# A nanobody against a DUF465 domain protein, mutation by mutation

The target is a DUF465 domain-containing protein from Acidobacteriota; DUF marks a domain of unknown function. The binder is a nanobody, a single antibody domain that reaches its target mainly through three loops, CDR1 to CDR3. Both chains are numbered sequentially, so binder numbers do not follow an antibody scheme.

Target sequence: MASAVREQLLAHNDEFRRLSHEHTQYAQRLDSLTSKRYLSEDEKVEEVRLKKLKLRLKDEMEKLELQYKEQHHVA

Starting nanobody, the first reference: EVKLVESGGGLVQPGGSLRLSCAASGSLSRFVPVGWYRQTPGKQRDLVADILLSGYAFYGDSVKGRFTISRDNTKNTVYLQMNSLKPEDTAVYYCYGREDVTDFYWGQGTQVTVSS

A model of the two together, with the target as the first chain:
Amino acid sequence: MASAVREQLLAHNDEFRRLSHEHTQYAQRLDSLTSKRYLSEDEKVEEVRLKKLKLRLKDEMEKLELQYKEQHHVA
Amino acid sequence: EVKLVESGGGLVQPGGSLRLSCAASGSLSRFVPVGWYRQTPGKQRDLVADILLSGYAFYGDSVKGRFTISRDNTKNTVYLQMNSLKPEDTAVYYCYGREDVTDFYWGQGTQVTVSS
């Protein structure tokens, strides 16, 4: 299951832990930005950049999960 | 290529304070986050704090309430105020910035030692 693979990577892979931590932090900040009625110009730029970065962090995490599955013959 | 240079490290007694600085050779506003990681020998780098363009900051659990990150965009400098220092804060502190997922910038590190 994806959560079992993720738990193994969190326990044993430093890069995955860092990616996961960053993804969580940026998701939380994005939620707060999305809930605001008005954004400053810096916040508008920040929202765009965080959306892009969050997606790319997710892509890198999925890449590591696929590599783990291939190495351990997990379907 | 943007270069990051740390300064302000040193030896301090428990309970003391230090202020770290990180000077960027270019505009800090290019970084999505900019901030600090720290590393002790034989261990992985841990997030200390980082700060976004808007001034929104993130802190590692072990430093919340004791450390404050700030930025001065006119000087292209990031600051880390470290108060109530403990022996476990002893580490090499690295400034870092990130423009995109693949564009990591790291400084060379500055040693902070908390010891009586």
């Amino acid at each position: 299951m994806a959560s079992a693979v993720r738990e193994q990577l969190l326990a044993h892979n430093d890069e995955f832990r860092r990616l996961s931590h960053e993804h969580t932090q940026y998701a939380q900040r994005l939620d707060s930005l999305t809930s605001k009625r008005y954004l400053s110009e810096d916040e508008k730029v920040e929202e765009v950049r965080l959306k892009k970065l969050k997606l790319r962090l997710k892509d890198e995490m999925e890449k590591l999960e696929l590599q783990y599955k291939e190495q351990h013959h997990v379907a | 290529e943007v270069k990051l240079v740390e300064s302000g490290g040193g030896l301090v007694q428990p309970g003391g304070s230090l202020r770290l600085s990180c000077a960027a050779s270019g505009s800090l506003s290019r970084f999505v986050p900019v901030g600090w990681y720290r590393q002790t020998p034989g261990k992985q780098r841990d997030l200390v704090a980082d700060i976004l363009l808007s001034g929104y900051a993130f802190y590692g659990d072990s430093v919340k309430g004791r450390f404050t990150i700030s930025r001065d965009n006119t000087k292209n400098t990031v600051y880390l105020q470290m108060n109530s220092l403990k022996p476990e804060d002893t580490a090499v502190y690295y400034c870092y910035g990130r423009e995109d997922v693949t564009d990591f910038y790291w400084g060379q590190g500055t040693q902070v030692t908390v010891s009586s």

All structures and outcomes here are computed, not measured: the effect of each mutation is inferred from how a structure prediction model rates the interface.

The site lies on two helical stretches of the target, one from about His12 to Arg29 and the other from about Glu46 to Glu60. Tyr26, Leu50, Leu53 and Leu57 offer greasy surface. Around them sit many charges, including Arg18, Glu22, Arg29, Glu46, Arg49 and Arg56. In the starting model, CDR1 and CDR2 lie over Tyr26, Arg29, Glu46 and Arg49, while CDR3 reaches Arg18, Glu22, Arg56 and Glu60. Each design below is compared with the reference, the best design so far.

## Leucine 53 to aspartate, arginine 98 to lysine

Once leucine 53 to aspartate (CDR2) and arginine 98 to lysine (CDR3) are introduced, the binder becomes a weaker binder, by prediction, and the reference stays. Binder Leu53 packs against target Asp42 and Val45. Asp53 instead pairs with target Arg49 but sits near Glu46, a like charge that probably costs something. Lys98 keeps the salt bridge to target Glu22. The pose also shifts, and binder Leu52 loses its packing on Glu46 and Leu50. The two mutations cannot be separated.

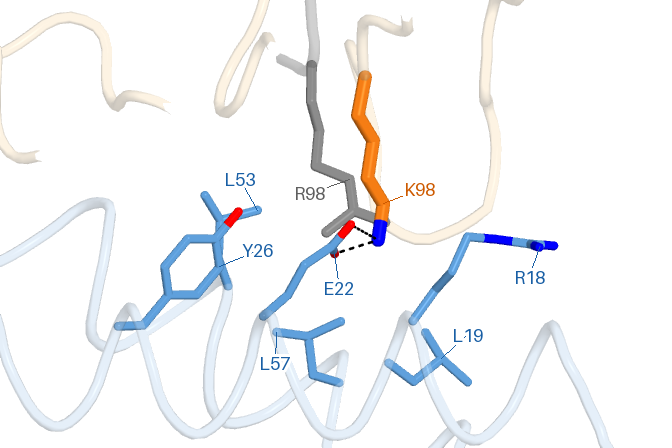
Close-up of arginine 98 to lysine, with the old side chain in gray, the new one in orange and target residues, including Arg18, Glu22 and Leu57, in blue. Dashes in these pictures mark polar contacts in a single prediction; the description keeps to bonds found in a majority of the models.

## Valine 32 to phenylalanine, leucine 52 to histidine, serine 54 to arginine, valine 101 to tryptophan

For the variant with valine 32 to phenylalanine, leucine 52 to histidine, serine 54 to arginine and valine 101 to tryptophan, the model predicts a large loss of affinity. The reference is unchanged. In it, Val32 packs on target Arg49 and Leu53, Leu52 on Glu46 and Leu50, and Val101 on Arg56 and Glu60, while Ser54 hydrogen-bonds to Arg29 and Glu46. The new complex is not placed reliably, so its contacts cannot be read. Added bulk at 32, 54 and 101 may be hard to fit.

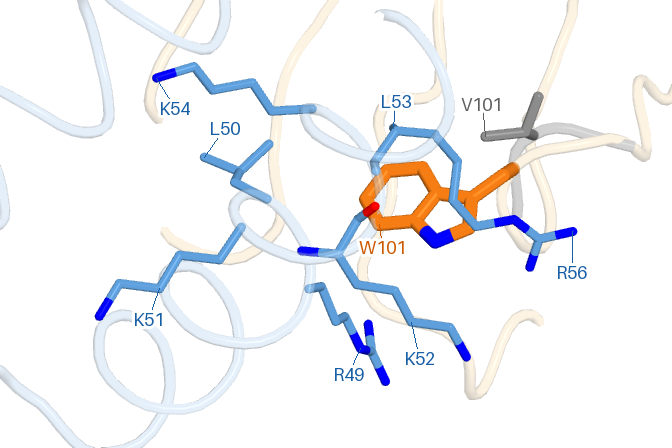
Close-up of valine 101 to tryptophan, the variant laid onto the earlier design's pose, near target Arg49, Leu53 and Arg56.

## Arginine 30 to serine, proline 33 to alanine, tyrosine 56 to serine, threonine 102 to arginine

In the presence of arginine 30 to serine, proline 33 to alanine, tyrosine 56 to serine and threonine 102 to arginine, predicted binding to the target appears diminished, and the reference stands. Arg30 and Pro33 make only slight contact in the reference, but Tyr56 packs on target Arg29. The serines and the alanine hold no lasting contact, and Arg102 lies near target Lys58, another positive charge. The binder also adopts a different pose. Loss of the Tyr56 ring is one plausible contributor among the four changes.

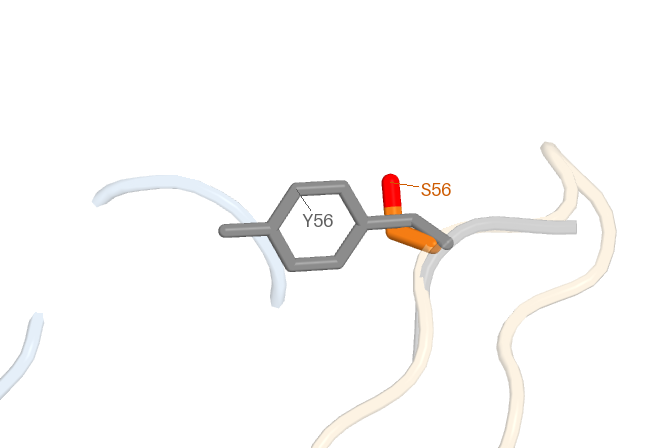
Close-up of tyrosine 56 to serine, the old binder laid onto the new pose, with no target residue close enough to be drawn.

## Serine 29 to glutamine, valine 32 to aspartate, leucine 53 to asparagine, arginine 98 to tyrosine

Swapping in serine 29 to glutamine, valine 32 to aspartate, leucine 53 to asparagine and arginine 98 to tyrosine is expected to leave the binder a far weaker binder of the target. The reference is kept. There, the Ser29 backbone hydrogen-bonds to target Arg49, Val32 packs on Arg49 and Leu53, and Arg98 forms a salt bridge with Glu22. No trustworthy pose shows what replaces them. Tyrosine's lack of charge at 98 probably hurts, since it cannot form that salt bridge, but the group result does not isolate it.

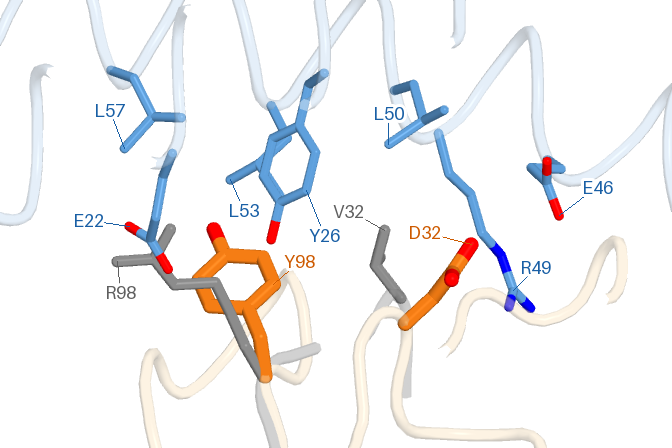
Close-up of valine 32 to aspartate and arginine 98 to tyrosine, the variant laid onto the earlier design's pose, near target Glu22, Arg49 and Leu53.

## Serine 29 to asparagine, arginine 30 to proline, aspartate 100 to glutamate

Once serine 29 to asparagine, arginine 30 to proline and aspartate 100 to glutamate are introduced, the binder becomes a weaker binder in the model's estimate, so the reference remains. Asp100 in CDR3 forms a salt bridge with target Arg56, and the Ser29 backbone bonds to Arg49. Glutamate keeps the negative charge on a longer side chain. The modelled position is too uncertain to say which contact fails, so the contacts leave this loss unexplained.

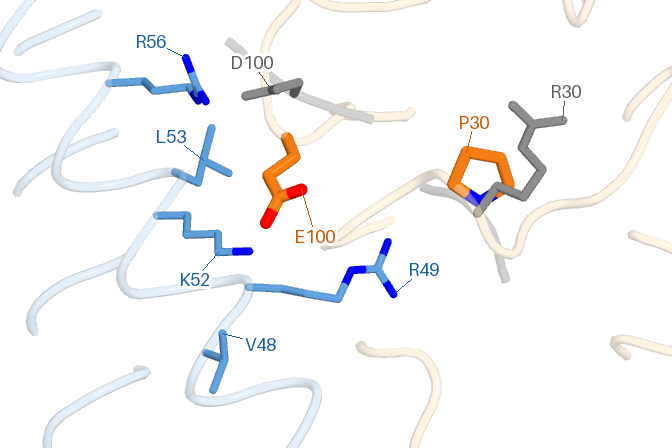
Close-up of aspartate 100 to glutamate and arginine 30 to proline, near target Arg49, Lys52 and Arg56.

## Tyrosine 56 to phenylalanine

For the variant with tyrosine 56 to phenylalanine alone, the model predicts a loss of affinity, and the reference holds. Phe56 still packs on target Arg29, as Tyr56 does. Nearby, however, Leu53 leaves target Val45, Phe58 leaves Tyr26, and the Ser54 backbone loses its hydrogen bond to Glu46. The Arg30 backbone gains one to Arg49. The only chemical difference is the hydroxyl, so its polarity probably matters here, although no direct bond from it is seen.

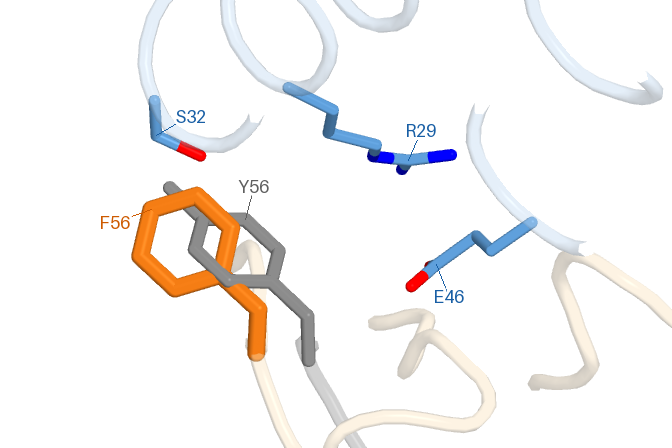
Close-up of tyrosine 56 to phenylalanine, near target Arg29, Ser32 and Glu46.

## Leucine 53 to isoleucine

In the presence of leucine 53 to isoleucine, predicted binding to the target appears enhanced, and this design becomes the reference. The side chain still packs on target Asp42, but trades Val45 for Glu46. Leucine and isoleucine have the same size and greasiness, so the gain probably comes from the different branching. The contacts alone explain little of it.

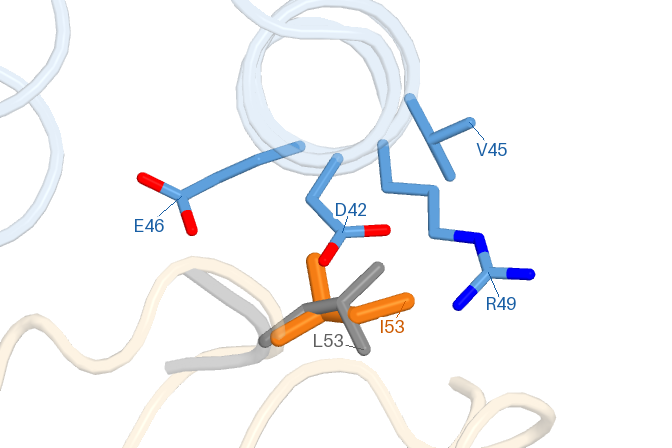
Close-up of leucine 53 to isoleucine, near target Asp42, Val45, Glu46 and Arg49.

## Tyrosine 56 to aspartate

Swapping in tyrosine 56 to aspartate is predicted to leave the binder a far weaker binder of the target. The reference, with Ile53, is retained. Tyr56 packs its ring on target Arg29. An aspartate could in principle attract that arginine, but no dependable pose shows it doing so. The likely cost is the lost aromatic surface, which a small charged group cannot replace.

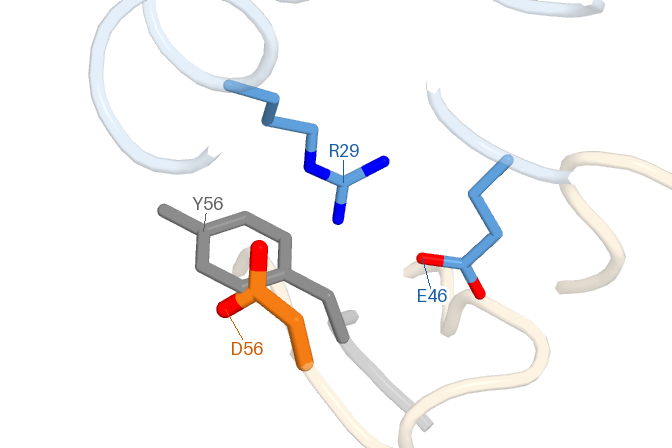
Close-up of tyrosine 56 to aspartate, near target Arg29 and Glu46.

## Leucine 52 to tryptophan, isoleucine 53 to tryptophan, valine 101 to alanine

Once leucine 52 to tryptophan, isoleucine 53 to tryptophan and valine 101 to alanine are introduced, the binder becomes a much weaker binder, according to the model, and the reference does not change. Leu52 packs on target Glu46 and Leu50, Ile53 on Asp42 and Glu46, and Val101 on Arg56, Leu57 and Glu60. With the new side chains the complex cannot be placed with confidence. Two neighbouring tryptophans may simply be too bulky for CDR2, though the effect of alanine 101 is not separated.

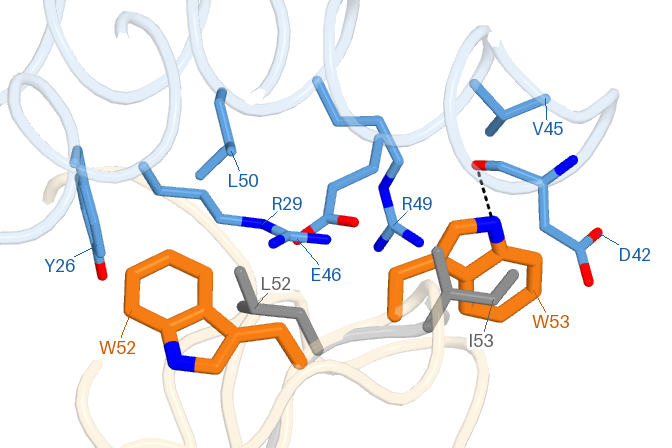
Close-up of leucine 52 to tryptophan and isoleucine 53 to tryptophan, near target Tyr26, Asp42, Glu46 and Leu50.

## Valine 32 to isoleucine, serine 54 to glycine, valine 101 to isoleucine, phenylalanine 104 to glutamate

For the variant with valine 32 to isoleucine, serine 54 to glycine, valine 101 to isoleucine and phenylalanine 104 to glutamate, the model predicts a gain in affinity, and all four carry forward in the new reference. Ile32 adds target Tyr26 to its packing on Arg49 and Leu53. Gly54 gives up the serine's hydrogen bonds to Arg29 and Glu46, and Ile101 keeps only slight contact with Arg56. Glu104 forms a salt bridge with target Arg18, where Phe104 had little contact. That pairing of opposite charges probably helps, but the four effects are not isolated.

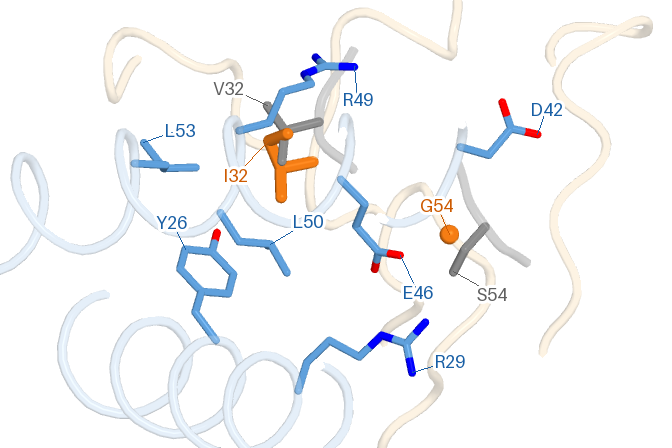
Close-up of valine 32 to isoleucine and serine 54 to glycine, near target Tyr26, Arg29, Glu46 and Arg49.

## Isoleucine 32 to valine, glycine 54 to serine, threonine 102 to proline

In the presence of isoleucine 32 to valine, glycine 54 to serine and threonine 102 to proline, predicted binding appears enhanced again, and this design becomes the reference. Positions 32 and 54 thus return to their starting residues. Val32 packs on target Arg49, Leu50 and Leu53. Ser54 regains hydrogen bonds to Arg29 and Glu46, a likely benefit of restoring a polar side chain. Pro102 keeps the packing on Arg56 but loses Leu57. Which change matters most is unresolved.

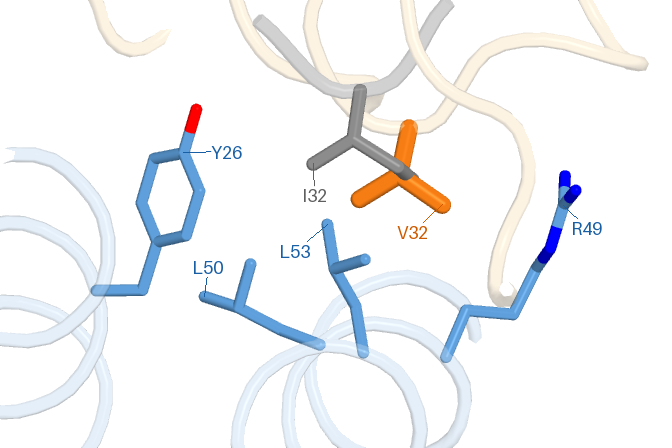
Close-up of isoleucine 32 to valine, near target Tyr26, Arg49, Leu50 and Leu53.

## Arginine 98 to tyrosine

Swapping in arginine 98 to tyrosine alone is expected to leave the binder a weaker binder of the target, so the reference stays. Arg98 packs on target Glu22, Leu53 and Leu57 and forms a salt bridge with Glu22. Tyr98 packs on target Arg6 instead, in a different pose. The neutral ring cannot replace the salt bridge, which probably helps to hold CDR3 in place.

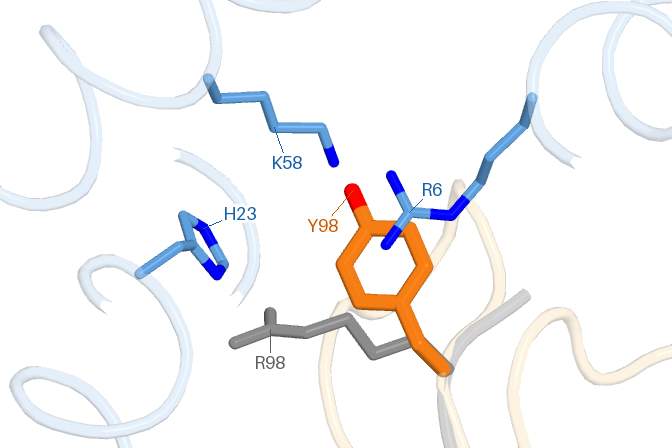
Close-up of arginine 98 to tyrosine, the old binder laid onto the new pose, near target Arg6, His23 and Lys58.

## Arginine 30 to aspartate, leucine 52 to asparagine

Once arginine 30 to aspartate and leucine 52 to asparagine are introduced, the binder becomes a far weaker binder by prediction, and the reference is untouched. The Arg30 backbone hydrogen-bonds to target Arg49, and Leu52 packs on Arg29, Glu46 and Leu50. The new pose is unreliable. Polar asparagine is probably a poor substitute for leucine beside Leu50, but the pair is not separated.

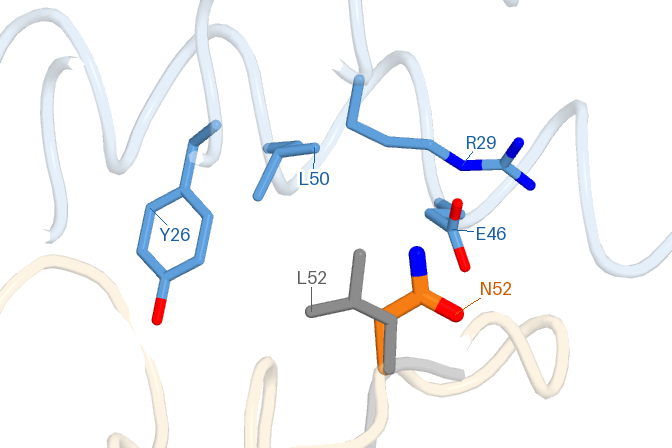
Close-up of leucine 52 to asparagine, the variant laid onto the earlier design's pose, near target Tyr26, Arg29, Glu46 and Leu50.

## Leucine 52 to phenylalanine, isoleucine 53 to phenylalanine, phenylalanine 58 to glutamate, glutamate 104 to tryptophan

For the variant with leucine 52 to phenylalanine, isoleucine 53 to phenylalanine, phenylalanine 58 to glutamate and glutamate 104 to tryptophan, the model predicts a large loss of affinity, and the reference remains. Phe52 and Phe53 actually touch more of the target, including Tyr26 and Val45 respectively. Glu58 hydrogen-bonds to Gln25 but leaves Tyr26. Trp104 packs on Arg18 and Glu22, yet being neutral it loses the salt bridge to Arg18, a probable part of the cost. Tyr96 also loses its hydrogen bond to Glu22. More contact does not mean a better predicted interface.

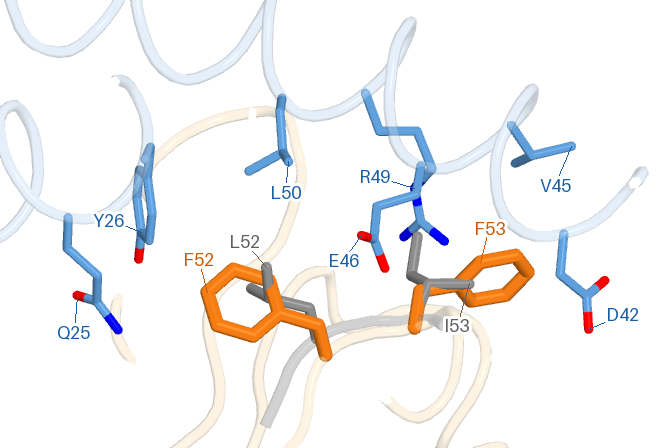
Close-up of leucine 52 to phenylalanine and isoleucine 53 to phenylalanine, near target Tyr26, Asp42, Val45 and Glu46.

## Valine 32 to lysine, tyrosine 56 to histidine, aspartate 100 to alanine

In the presence of valine 32 to lysine, tyrosine 56 to histidine and aspartate 100 to alanine, predicted binding appears severely diminished, and the reference is kept. Val32 packs on target Arg49, Leu50 and Leu53, Tyr56 packs on Arg29, and Asp100 forms salt bridges with Arg49 and Lys52. The variant has no dependable pose. Alanine has no charge to offer those two basic residues, which probably contributes, but the three mutations share the result.

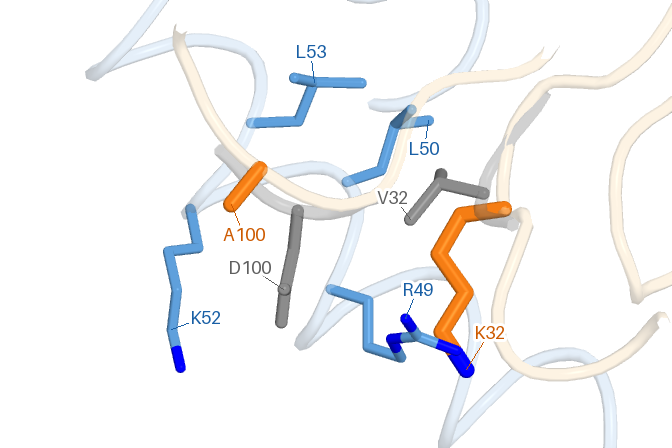
Close-up of valine 32 to lysine and aspartate 100 to alanine, the variant laid onto the earlier design's pose, near target Arg49, Leu50, Lys52 and Leu53.

## Proline 33 to isoleucine, isoleucine 101 to methionine

Swapping in proline 33 to isoleucine and isoleucine 101 to methionine is predicted to leave the binder a stronger binder of the target, and both enter the reference. Ile33 keeps target Tyr26 and exchanges Leu53 for Glu22. Met101 packs on Arg56, which Ile101 only grazes; its longer side chain probably helps it reach. Val32 and Leu52 gain packing on Tyr26, and Asp50 gains a hydrogen bond to His21, while Val32 leaves Arg49 and Leu50. The two contributions are not separated.

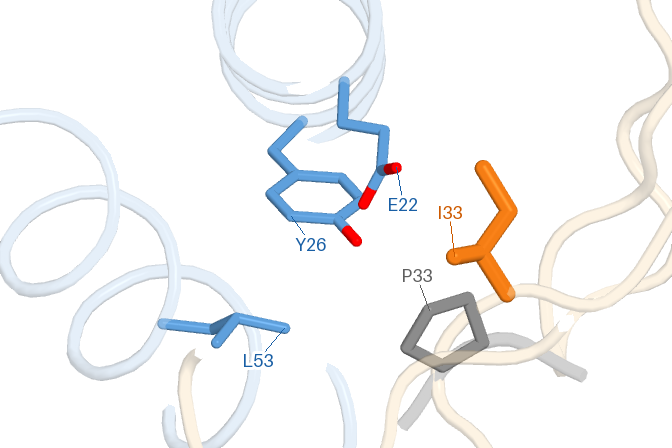
Close-up of proline 33 to isoleucine, near target Glu22, Tyr26 and Leu53.

## The final design

This last reference is the best design overall, predicted to bind far better than the starting nanobody. It differs by five mutations: proline 33 to isoleucine, leucine 53 to isoleucine, valine 101 to methionine, threonine 102 to proline and phenylalanine 104 to glutamate.

Final nanobody: EVKLVESGGGLVQPGGSLRLSCAASGSLSRFVIVGWYRQTPGKQRDLVADILISGYAFYGDSVKGRFTISRDNTKNTVYLQMNSLKPEDTAVYYCYGREDMPDEYWGQGTQVTVSS

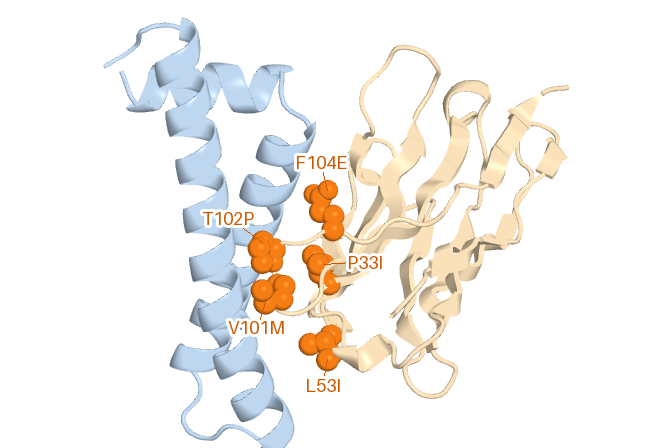
The whole final complex, with the target in pale blue, the binder in pale orange and the side chains that differ from the start as orange spheres.

## What this target wants from a binder

The predictions favor charges placed opposite the target's own. Arg98 facing target Glu22 is the best supported, because tyrosine there is predicted to be worse even alone. Asp100 facing Arg49 and Glu104 facing Arg18 fit the same idea, but their replacements were only tried alongside other mutations.

In CDR2, position 53 favors isoleucine over leucine, a clean single comparison. Leucine at 52 and phenylalanine at 58 are best kept: every design that replaces either is predicted to be worse, though always in company. Tyr56 should stay too, since phenylalanine and aspartate each lose on their own. Its role is not fully explained, as it has no listed contact in the final model. Serine at 54 offers hydrogen bonds to Arg29 and Glu46, yet glycine also appears in an improved design, so it is helpful rather than proven essential.

In CDR1, position 32 suits a modest greasy residue, valine or isoleucine, near Tyr26 and Leu53. Isoleucine at 33, methionine at 101 and proline at 102 belong to improved designs, with their separate shares unknown. The backbones of Ser29 and Arg30 both bond to Arg49, and no design that changes either residue improves.

The predictions advise against putting charge at 32, polar or oversized residues at 52 and 53, or a neutral residue at 98. These cautions are firmest for tyrosine at 98 and weaker where mutations came together.